# Mutating a nanobody against a Roadblock/LAMTOR2 domain

Our starting design was a 119-residue nanobody, modelled with its CDR loops resting against a Roadblock/LAMTOR2 domain-containing protein from Methanomicrobiales.

Here is the target: MLKQILNKFLILHDVQAAIVIQENGEIIQSMKSGIMIKEELQEVIATIMLDSKKTAAQFGNASLSMVFVEFSDHFLILGPVMEEFYLVVIAKNTANIGQITYEMKKNQDAIVSLL

And here is the starting nanobody: EVQLQESGGGLVQAGGSLRLSCAASGRTSGLLEMGWFRQAPGKEREFVAEILLRIGSTYYADSVKGRFTISRDNAKNTVYLQMNSLKPEDTAVYYCAADDKFESDDYYWGQGTQVTVSS

Backbone model:
């Protein structure tokens, strides 16, 4: 069920992984194509989300919507799906960011219903 | 490299109960999900139940809701399917399936266990 929703991201051009992860770094479910998710990445994701929430708090009652991190040849898109749970998409830097973020928003409620 | 071994299948009268077990062995530390599928003769394999091992959330096919319960014992790397109020239509080979964070394309599958419900 959750794996099937995550597979919708792997169909998108140059997407390498879609991951539901808990705030403590625990992976709940993932879909991957040709990439390994190392423990170091899980810790980095948790740190990114914590600091991004602190940053959002500096703008009054603003809530975090999405975080983009670009590396030399790929990027991460991270977004909350509900309290304590995040959706993470990993893609090559040639991927269509707009298409990915649309799918993340479109599937948010379905993901929540399975958590 | 995860191996799954089902047990607990058998012959039971309609209205009866059975409990299936699936024990996982090998590299079990990365398991994310385990569940049950079934296949009746001449039919496609169909989803029955699943559990997200990290958080314990469960999901059931409509045909078994209220009658079947999936549960886990993480210390034993084992999931169970409690099947109550069994019907002849529940007759099938039941397969355990698992998914981990290391392999993304396919489930690991057990060999299956036969459940036969007589009227």

Numbering is sequential along each chain, with no antibody scheme. In CDR1, Leu32 lay against target Ile27 and Gln29, and Glu33 hydrogen-bonded to that glutamine. In CDR2, Arg54 formed a salt bridge with target Glu26, Ile55 nestled among target Ile28, Phe85 and Leu115, and Tyr59 covered target Met1 and Leu114. In CDR3, Asp99 paired with target Lys3, while Lys101 and Ser104 met target Lys32.

Every structure, and every gain or loss in binding, was computed rather than measured. Each design was built on the best so far, the current lead.

## Phenylalanine 102 to lysine

What phenylalanine 102 to lysine produced was much weaker predicted binding. The CDR3 ring had only grazed target Lys32 and Met36, yet the mutant could not be placed reliably. A positive charge near target Lys32 may have hurt, but such light contacts hardly explained the loss.

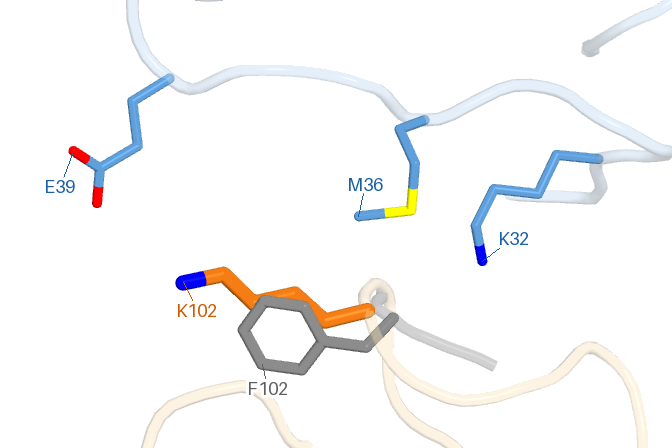
Phenylalanine 102 to lysine, with the old side chain gray, the new one orange, and target Lys32, Met36 and Glu39 blue. Dashes in these pictures mark polar contacts in a single prediction; some don't hold up in repeat predictions, and the text doesn't count them.

## Serine 57 to tyrosine

With serine 57 to tyrosine, predicted affinity sank far below the starting design's. This CDR2 serine had brushed target Leu114 and Leu115, and tyrosine left no dependable pose. Perhaps a rigid ring fitted poorly beside the target's C-terminus.

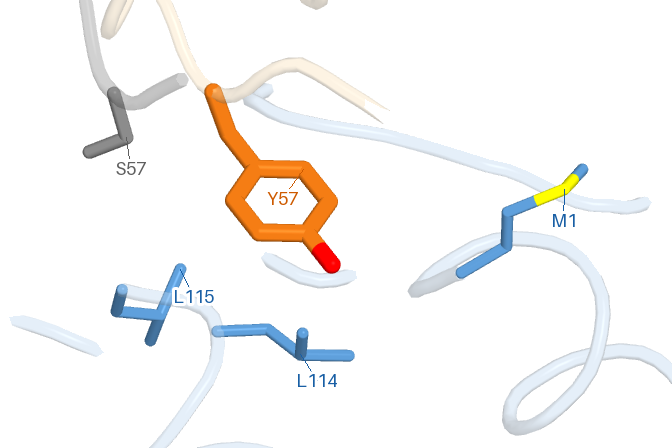
Serine 57 to tyrosine, beside target Met1, Leu114 and Leu115.

## Aspartate 100 to serine

Aspartate 100 to serine, placed in the starting design, seemed favorable to modelled binding, and this became the current lead. Either residue only skimmed target Lys32, but the neighbouring CDR3 residue, Asp99, gained a hydrogen bond to target Gln29. The benefit may have come from how the loop settled.

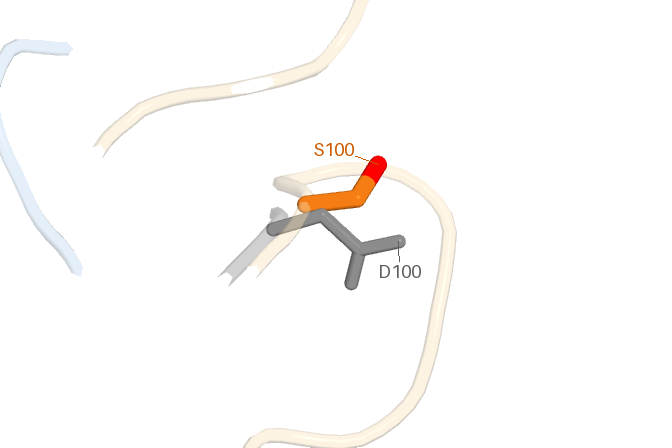
Aspartate 100 to serine, with no target residue near enough to draw.

## Tyrosine 107 to aspartate

Judged against the current lead, tyrosine 107 to aspartate diminished predicted binding. This CDR3 position traded packing against target Lys3 for a salt bridge to it. Meanwhile, binder Arg54 lost its packing with target Glu26, and binder Asp99 its bond to target Gln29. The new charge pair apparently did not repay those losses.

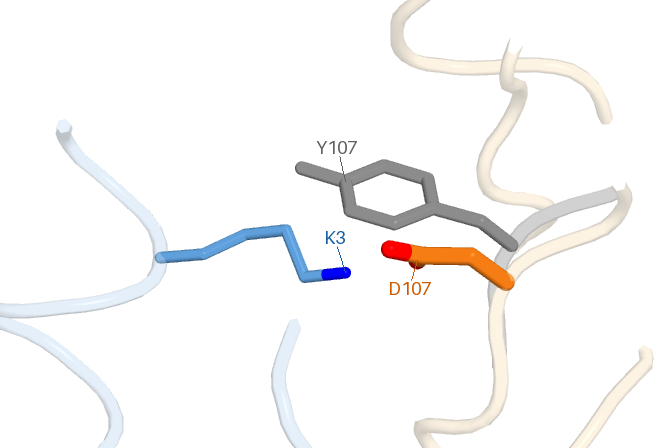
Tyrosine 107 to aspartate, beside target Lys3.

## Leucine 32 to serine, aspartate 99 to glutamate, aspartate 106 to glutamate

Given leucine 32 to serine, aspartate 99 to glutamate and aspartate 106 to glutamate, computed binding dropped sharply. Leu32 had covered target Ile27 and Gln29, Asp99 had held target Lys3 and Gln29, and Asp106 had lacked a steady partner. No credible pose emerged, and no single mutation could be blamed.

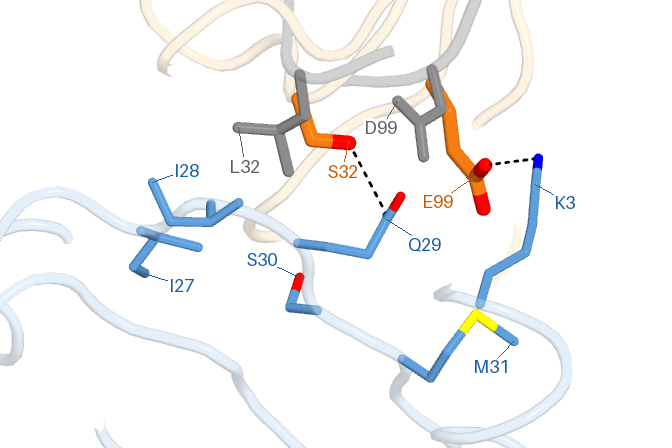
Aspartate 99 to glutamate and leucine 32 to serine, with target Lys3 and Ile27 through Met31.

## Leucine 32 to proline

Leucine 32 to proline produced weaker predicted binding. Proline kept contact with target Ile27 but left Gln29, and binder Arg54 and Asp99 lost their bonds to target Glu26 and Gln29, respectively. New contacts, including a salt bridge from binder Arg27 to target Glu39, did not compensate. Proline's constrained backbone may have shifted the fit.

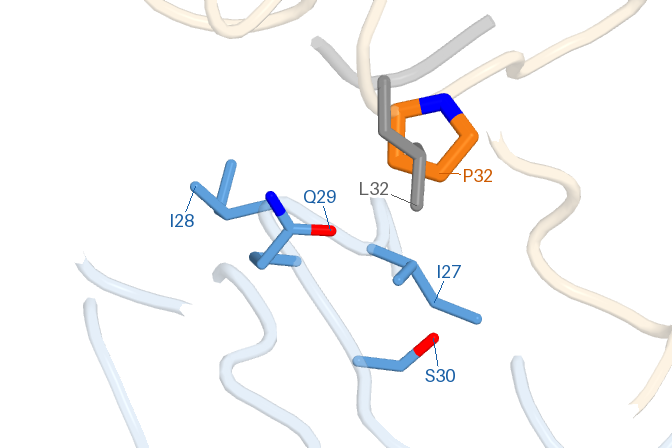
Leucine 32 to proline, beside target Ile27 through Ser30.

## Tyrosine 59 to phenylalanine

The tyrosine 59 to phenylalanine design's expected affinity fell below the current lead's. Both rings lay against target Met1 and Leu114, so the contacts did not explain the decline. Since only the hydroxyl was removed, that group presumably contributed something.

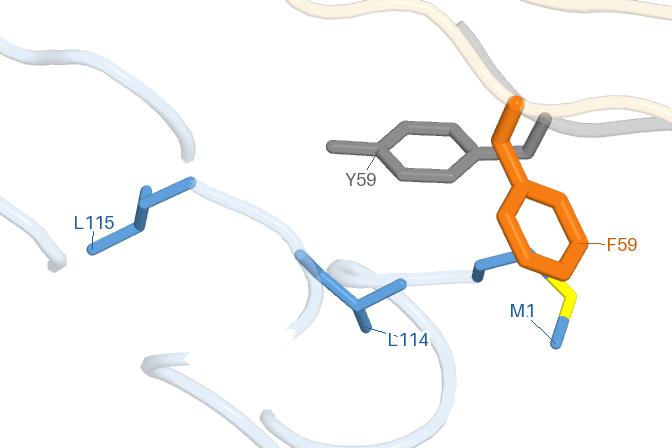
Tyrosine 59 to phenylalanine, with target Met1, Leu114 and Leu115.

## Arginine 54 to serine, isoleucine 55 to leucine, aspartate 105 to glutamate

Together, arginine 54 to serine, isoleucine 55 to leucine and aspartate 105 to glutamate seemed highly unfavorable to modelled binding. Arg54 had paired with target Glu26, Ile55 had occupied the hydrophobic patch around target Phe85, and Asp105 in CDR3 had engaged target Lys3, Met31 and Lys32. With all three changed, the nanobody found no convincing position.

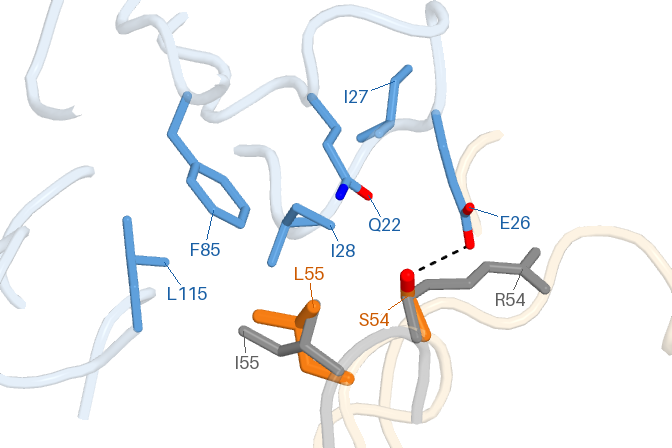
Isoleucine 55 to leucine and arginine 54 to serine, near target Glu26, Ile28, Phe85 and Leu115.

## Glutamate 50 to methionine

Compared with the current lead, glutamate 50 to methionine conferred improved predicted binding, and it was carried forward alongside Ser100. The CDR2 glutamate had scarcely reached target Met1 and Leu2, whereas methionine settled against Met1. A flexible, nonpolar chain plausibly suited these greasy neighbours better than a carboxylate did.

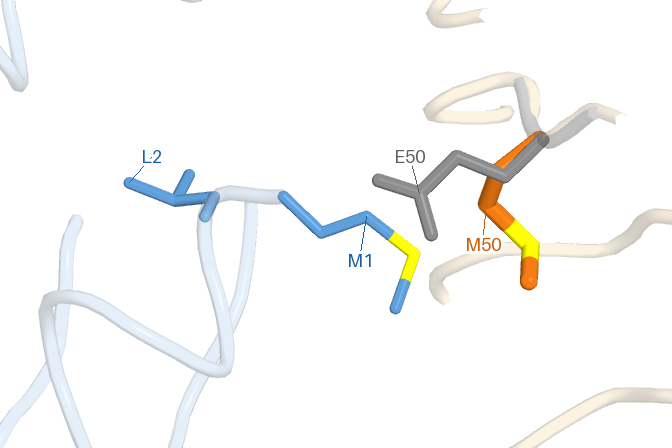
Glutamate 50 to methionine, beside target Met1 and Leu2.

## Leucine 52 to glutamine, serine 57 to aspartate, tyrosine 59 to arginine

With leucine 52 to glutamine, serine 57 to aspartate and tyrosine 59 to arginine, computed binding fell steeply. Leu52 had lightly touched target Leu2, Ile28, Gln29 and Leu114. In the current lead, Ser57 and Tyr59 hydrogen-bonded to the target backbone at Leu115 and Leu114, respectively. The mutant had no reliable pose, possibly because so much added polarity faced a largely hydrophobic surface.

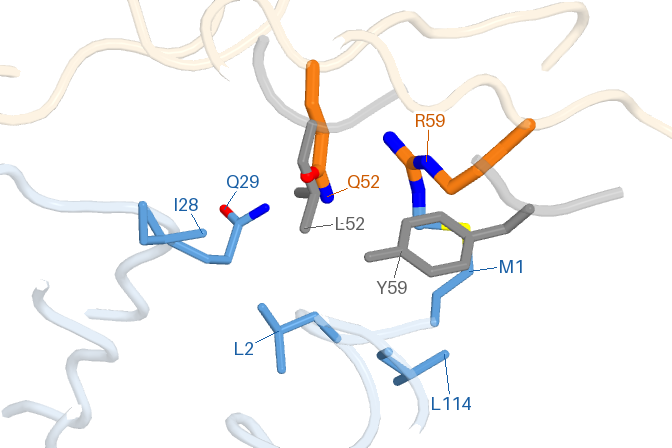
Leucine 52 to glutamine and tyrosine 59 to arginine, with target Met1, Leu2, Ile28, Gln29 and Leu114.

## Phenylalanine 102 to serine

What phenylalanine 102 to serine gave was far weaker predicted binding. The ring had made only glancing contact with target Met36 and Glu39, yet the pose became uncertain without it. Lysine and serine had now both fared badly, suggesting that the ring itself mattered.

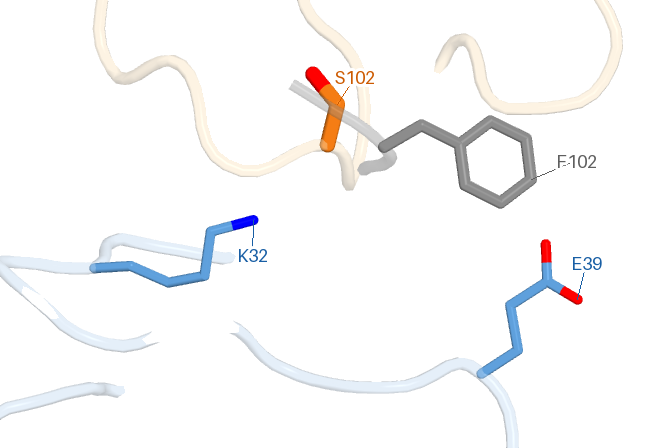
Phenylalanine 102 to serine, near target Lys32 and Glu39.

## Leucine 52 to asparagine

For leucine 52 to asparagine, modelled affinity sank below the current lead's. Asparagine replaced several faint, mostly nonpolar contacts with a hydrogen bond to the backbone of target Ile28. Burying an amide means stripping away its water, a cost this bond may not have covered.

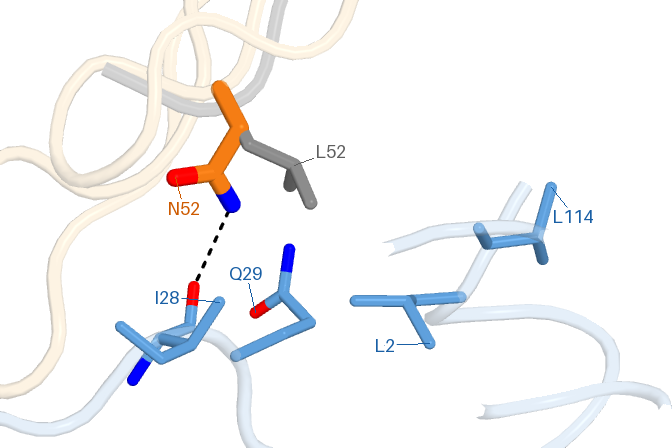
Leucine 52 to asparagine, among target Leu2, Ile28, Gln29 and Leu114.

## Leucine 32 to alanine, arginine 54 to glutamine, serine 57 to arginine

Leucine 32 to alanine, arginine 54 to glutamine and serine 57 to arginine appeared jointly favorable to predicted binding, and all three entered the current lead. Ala32 kept contact with target Gln29 but released Ile27. Gln54 gave up the salt bridge, stayed against target Glu26 and Ile28, and hydrogen-bonded to target Gln22. Arg57 retained serine's bond to the backbone of target Leu115, added one at Ser113 and lay along Leu114.

Elsewhere, binder Lys101 took over the salt bridge to target Glu26, while binder Asp99 and Tyr107 let go of target Gln29 and Lys3, respectively. Arginine's flexible reach may have suited the target's C-terminus, but no mutation here was tried alone, so the credit went to the set.

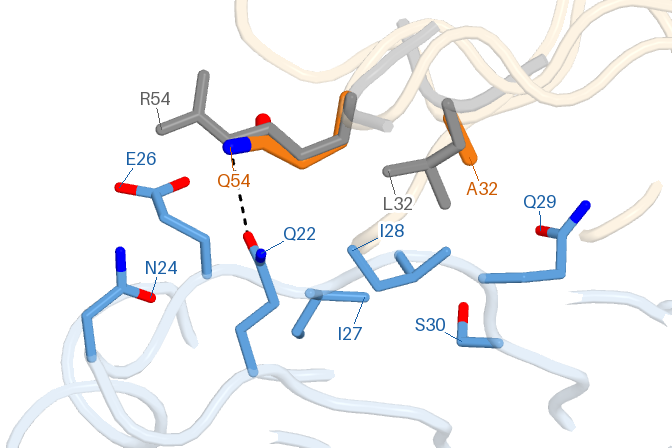
Arginine 54 to glutamine and leucine 32 to alanine, near target Gln22 and Glu26 through Ser30.

## Alanine 32 to phenylalanine

Against this new lead, alanine 32 to phenylalanine greatly diminished computed binding. Alanine had rested on target Gln29, and phenylalanine yielded no trustworthy pose. Leucine had fitted earlier, so a broad, rigid ring may have exceeded the room beside this target strand.

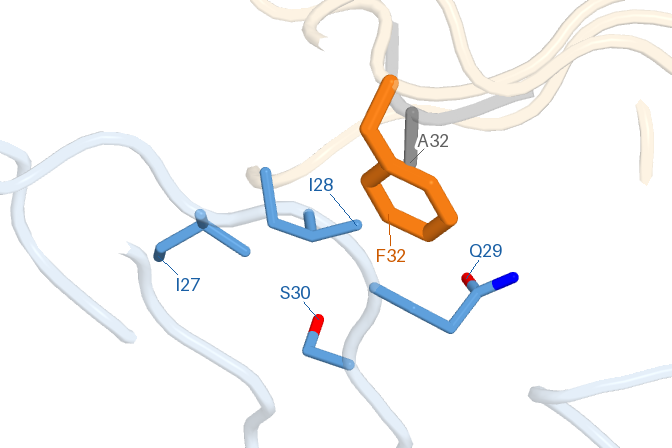
Alanine 32 to phenylalanine, beside target Ile27 through Ser30.

## Tyrosine 59 to leucine

Given tyrosine 59 to leucine, predicted binding dropped a long way. Leucine still touched target Leu114 but lost both the bond to its backbone and the contact with target Met1. CDR3 gained contacts, but binder Ala32, Gln54 and Ile55 parted from target Gln29, Gln22 and Ile28, respectively. Taken with the phenylalanine result, this suggested that both ring and hydroxyl were useful.

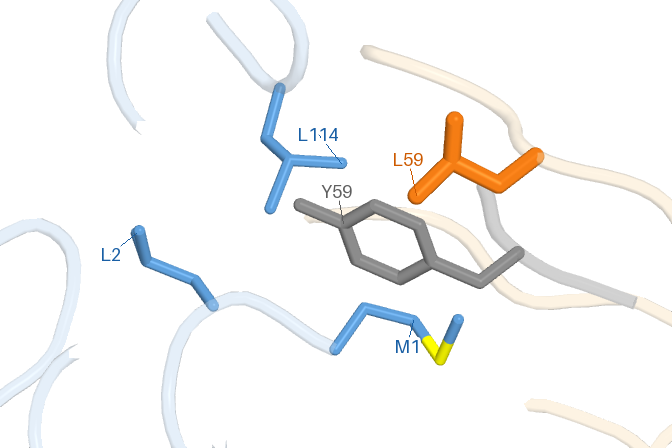
Tyrosine 59 to leucine, with target Met1, Leu2 and Leu114.

## Isoleucine 55 to valine, tyrosine 59 to leucine, aspartate 105 to glutamate

Isoleucine 55 to valine, tyrosine 59 to leucine and aspartate 105 to glutamate produced much weaker modelled binding, with no settled pose. Valine shortened the side chain facing target Phe85, and glutamate lengthened the one paired with target Lys32. Leu59 had already been very damaging alone, so we learned little about the other two.

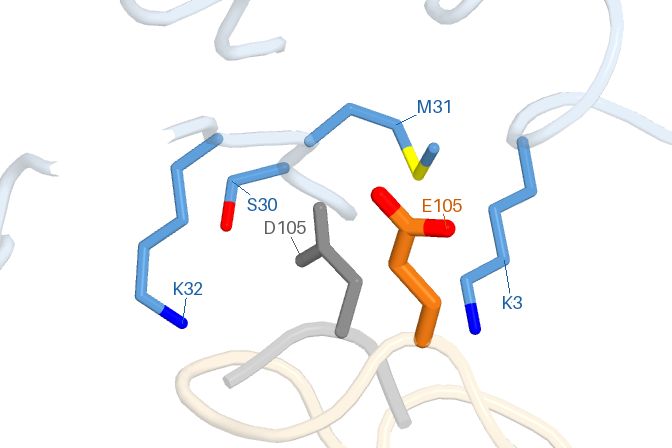
Aspartate 105 to glutamate, with target Lys3, Ser30, Met31 and Lys32.

## Tyrosine 59 to arginine, glutamate 103 to proline, aspartate 105 to serine

With tyrosine 59 to arginine, glutamate 103 to proline and aspartate 105 to serine, expected affinity fell far below the current lead's, and the placement became unreliable. Glu103 had bonded to target Lys32 through its backbone, which proline would constrain, and serine removed the charge with which Asp105 held that lysine. Either change, or losing the tyrosine beside target Leu114, could have been responsible.

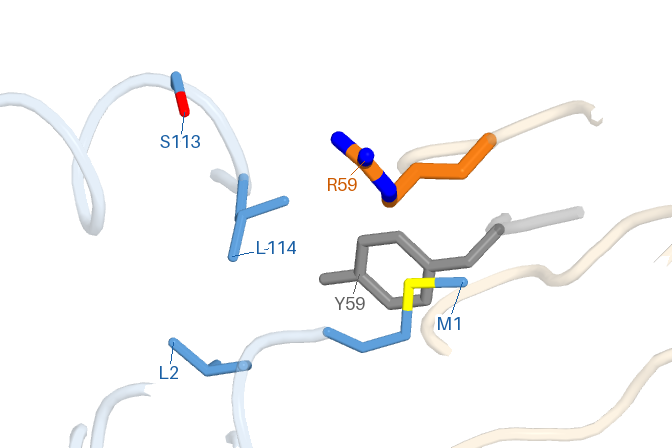
Tyrosine 59 to arginine, near target Met1, Leu2, Ser113 and Leu114.

## Isoleucine 55 to asparagine

Isoleucine 55 to asparagine seemed strongly unfavorable to predicted binding. Isoleucine had sat among target Ile28, Phe85 and Leu115, and asparagine left no well-defined complex. A polar amide was probably a poor partner for this oily patch.

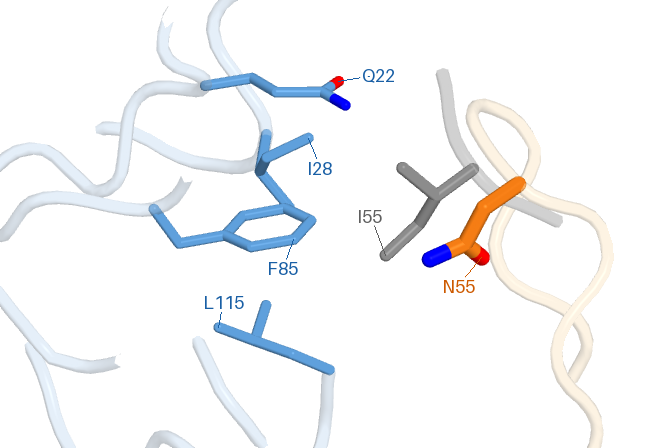
Isoleucine 55 to asparagine, among target Gln22, Ile28, Phe85 and Leu115.

## Lysine 101 to tyrosine

Relative to the current lead, lysine 101 to tyrosine reduced computed binding. Tyrosine kept the packing against target Ile27 and the backbone bond to target Lys32. It lost the salt bridge to target Glu26 and the hydrogen bonds to target Ile27 and Ser30, while other contacts rearranged. Lysine's charged tip likely supplied something the ring could not.

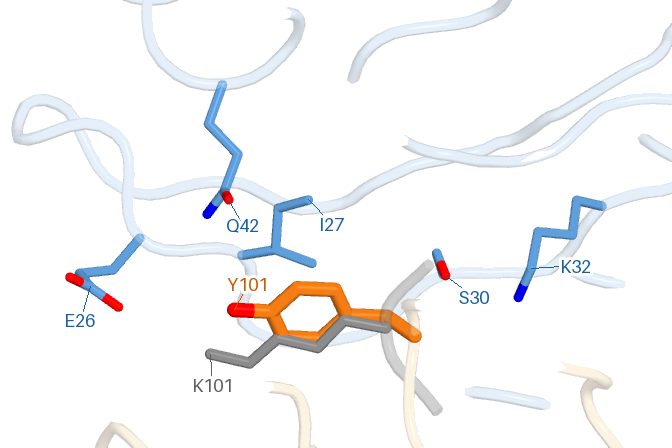
Lysine 101 to tyrosine, with target Glu26, Ile27, Ser30, Lys32 and Gln42.

## The final design and what this target wanted

The best design overall carried leucine 32 to alanine, glutamate 50 to methionine, arginine 54 to glutamine, serine 57 to arginine and aspartate 100 to serine. It was predicted to bind far better than the starting nanobody.

Its sequence was: EVQLQESGGGLVQAGGSLRLSCAASGRTSGLAEMGWFRQAPGKEREFVAMILLQIGRTYYADSVKGRFTISRDNAKNTVYLQMNSLKPEDTAVYYCAADSKFESDDYYWGQGTQVTVSS

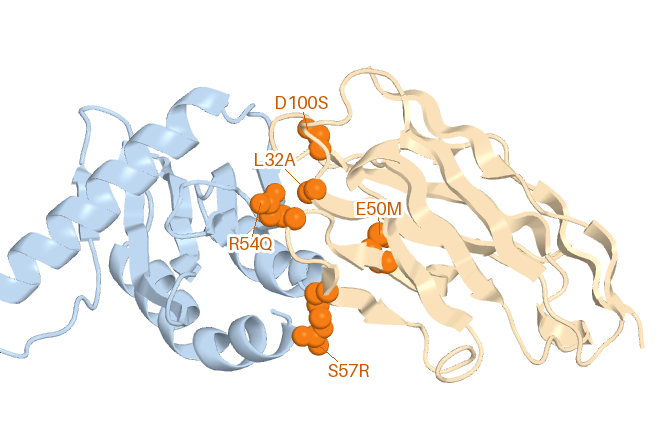
The whole final complex, with the target pale blue, the binder pale orange, and side chains that differ from the start as orange spheres.

So what did the predictions favor? In CDR2, they favored nonpolar side chains facing the target's hydrophobic surface: Ile55 against target Ile28, Phe85 and Leu115, Leu52 nearby, and Met50 joining framework Phe47 on target Met1. Binder position 59 did best as tyrosine, offering a ring for packing and a hydroxyl for the target backbone. Gln54 and Arg57 added hydrogen bonds around this patch, though they were favored only as a set with Ala32.

In CDR3, the preferred model matched the target's charges, with binder Lys101 on target Glu26, binder Asp99 on target Lys3 and binder Asp105 on target Lys32. The loop's backbone also held that last lysine, and serine was preferred to aspartate at position 100. Binder Phe102, whose early contacts looked so slight, ended up against target Ile27, Ile37, Glu39 and Gln42.

The predictions argued against removing that ring, against asparagine at binder positions 52 or 55, against tyrosine at 57 or 101, and against proline or phenylalanine at 32. They also gave reason to distrust a new polar contact taken alone: both Asp107 and Asn52 gave the binder one, and both lowered predicted binding.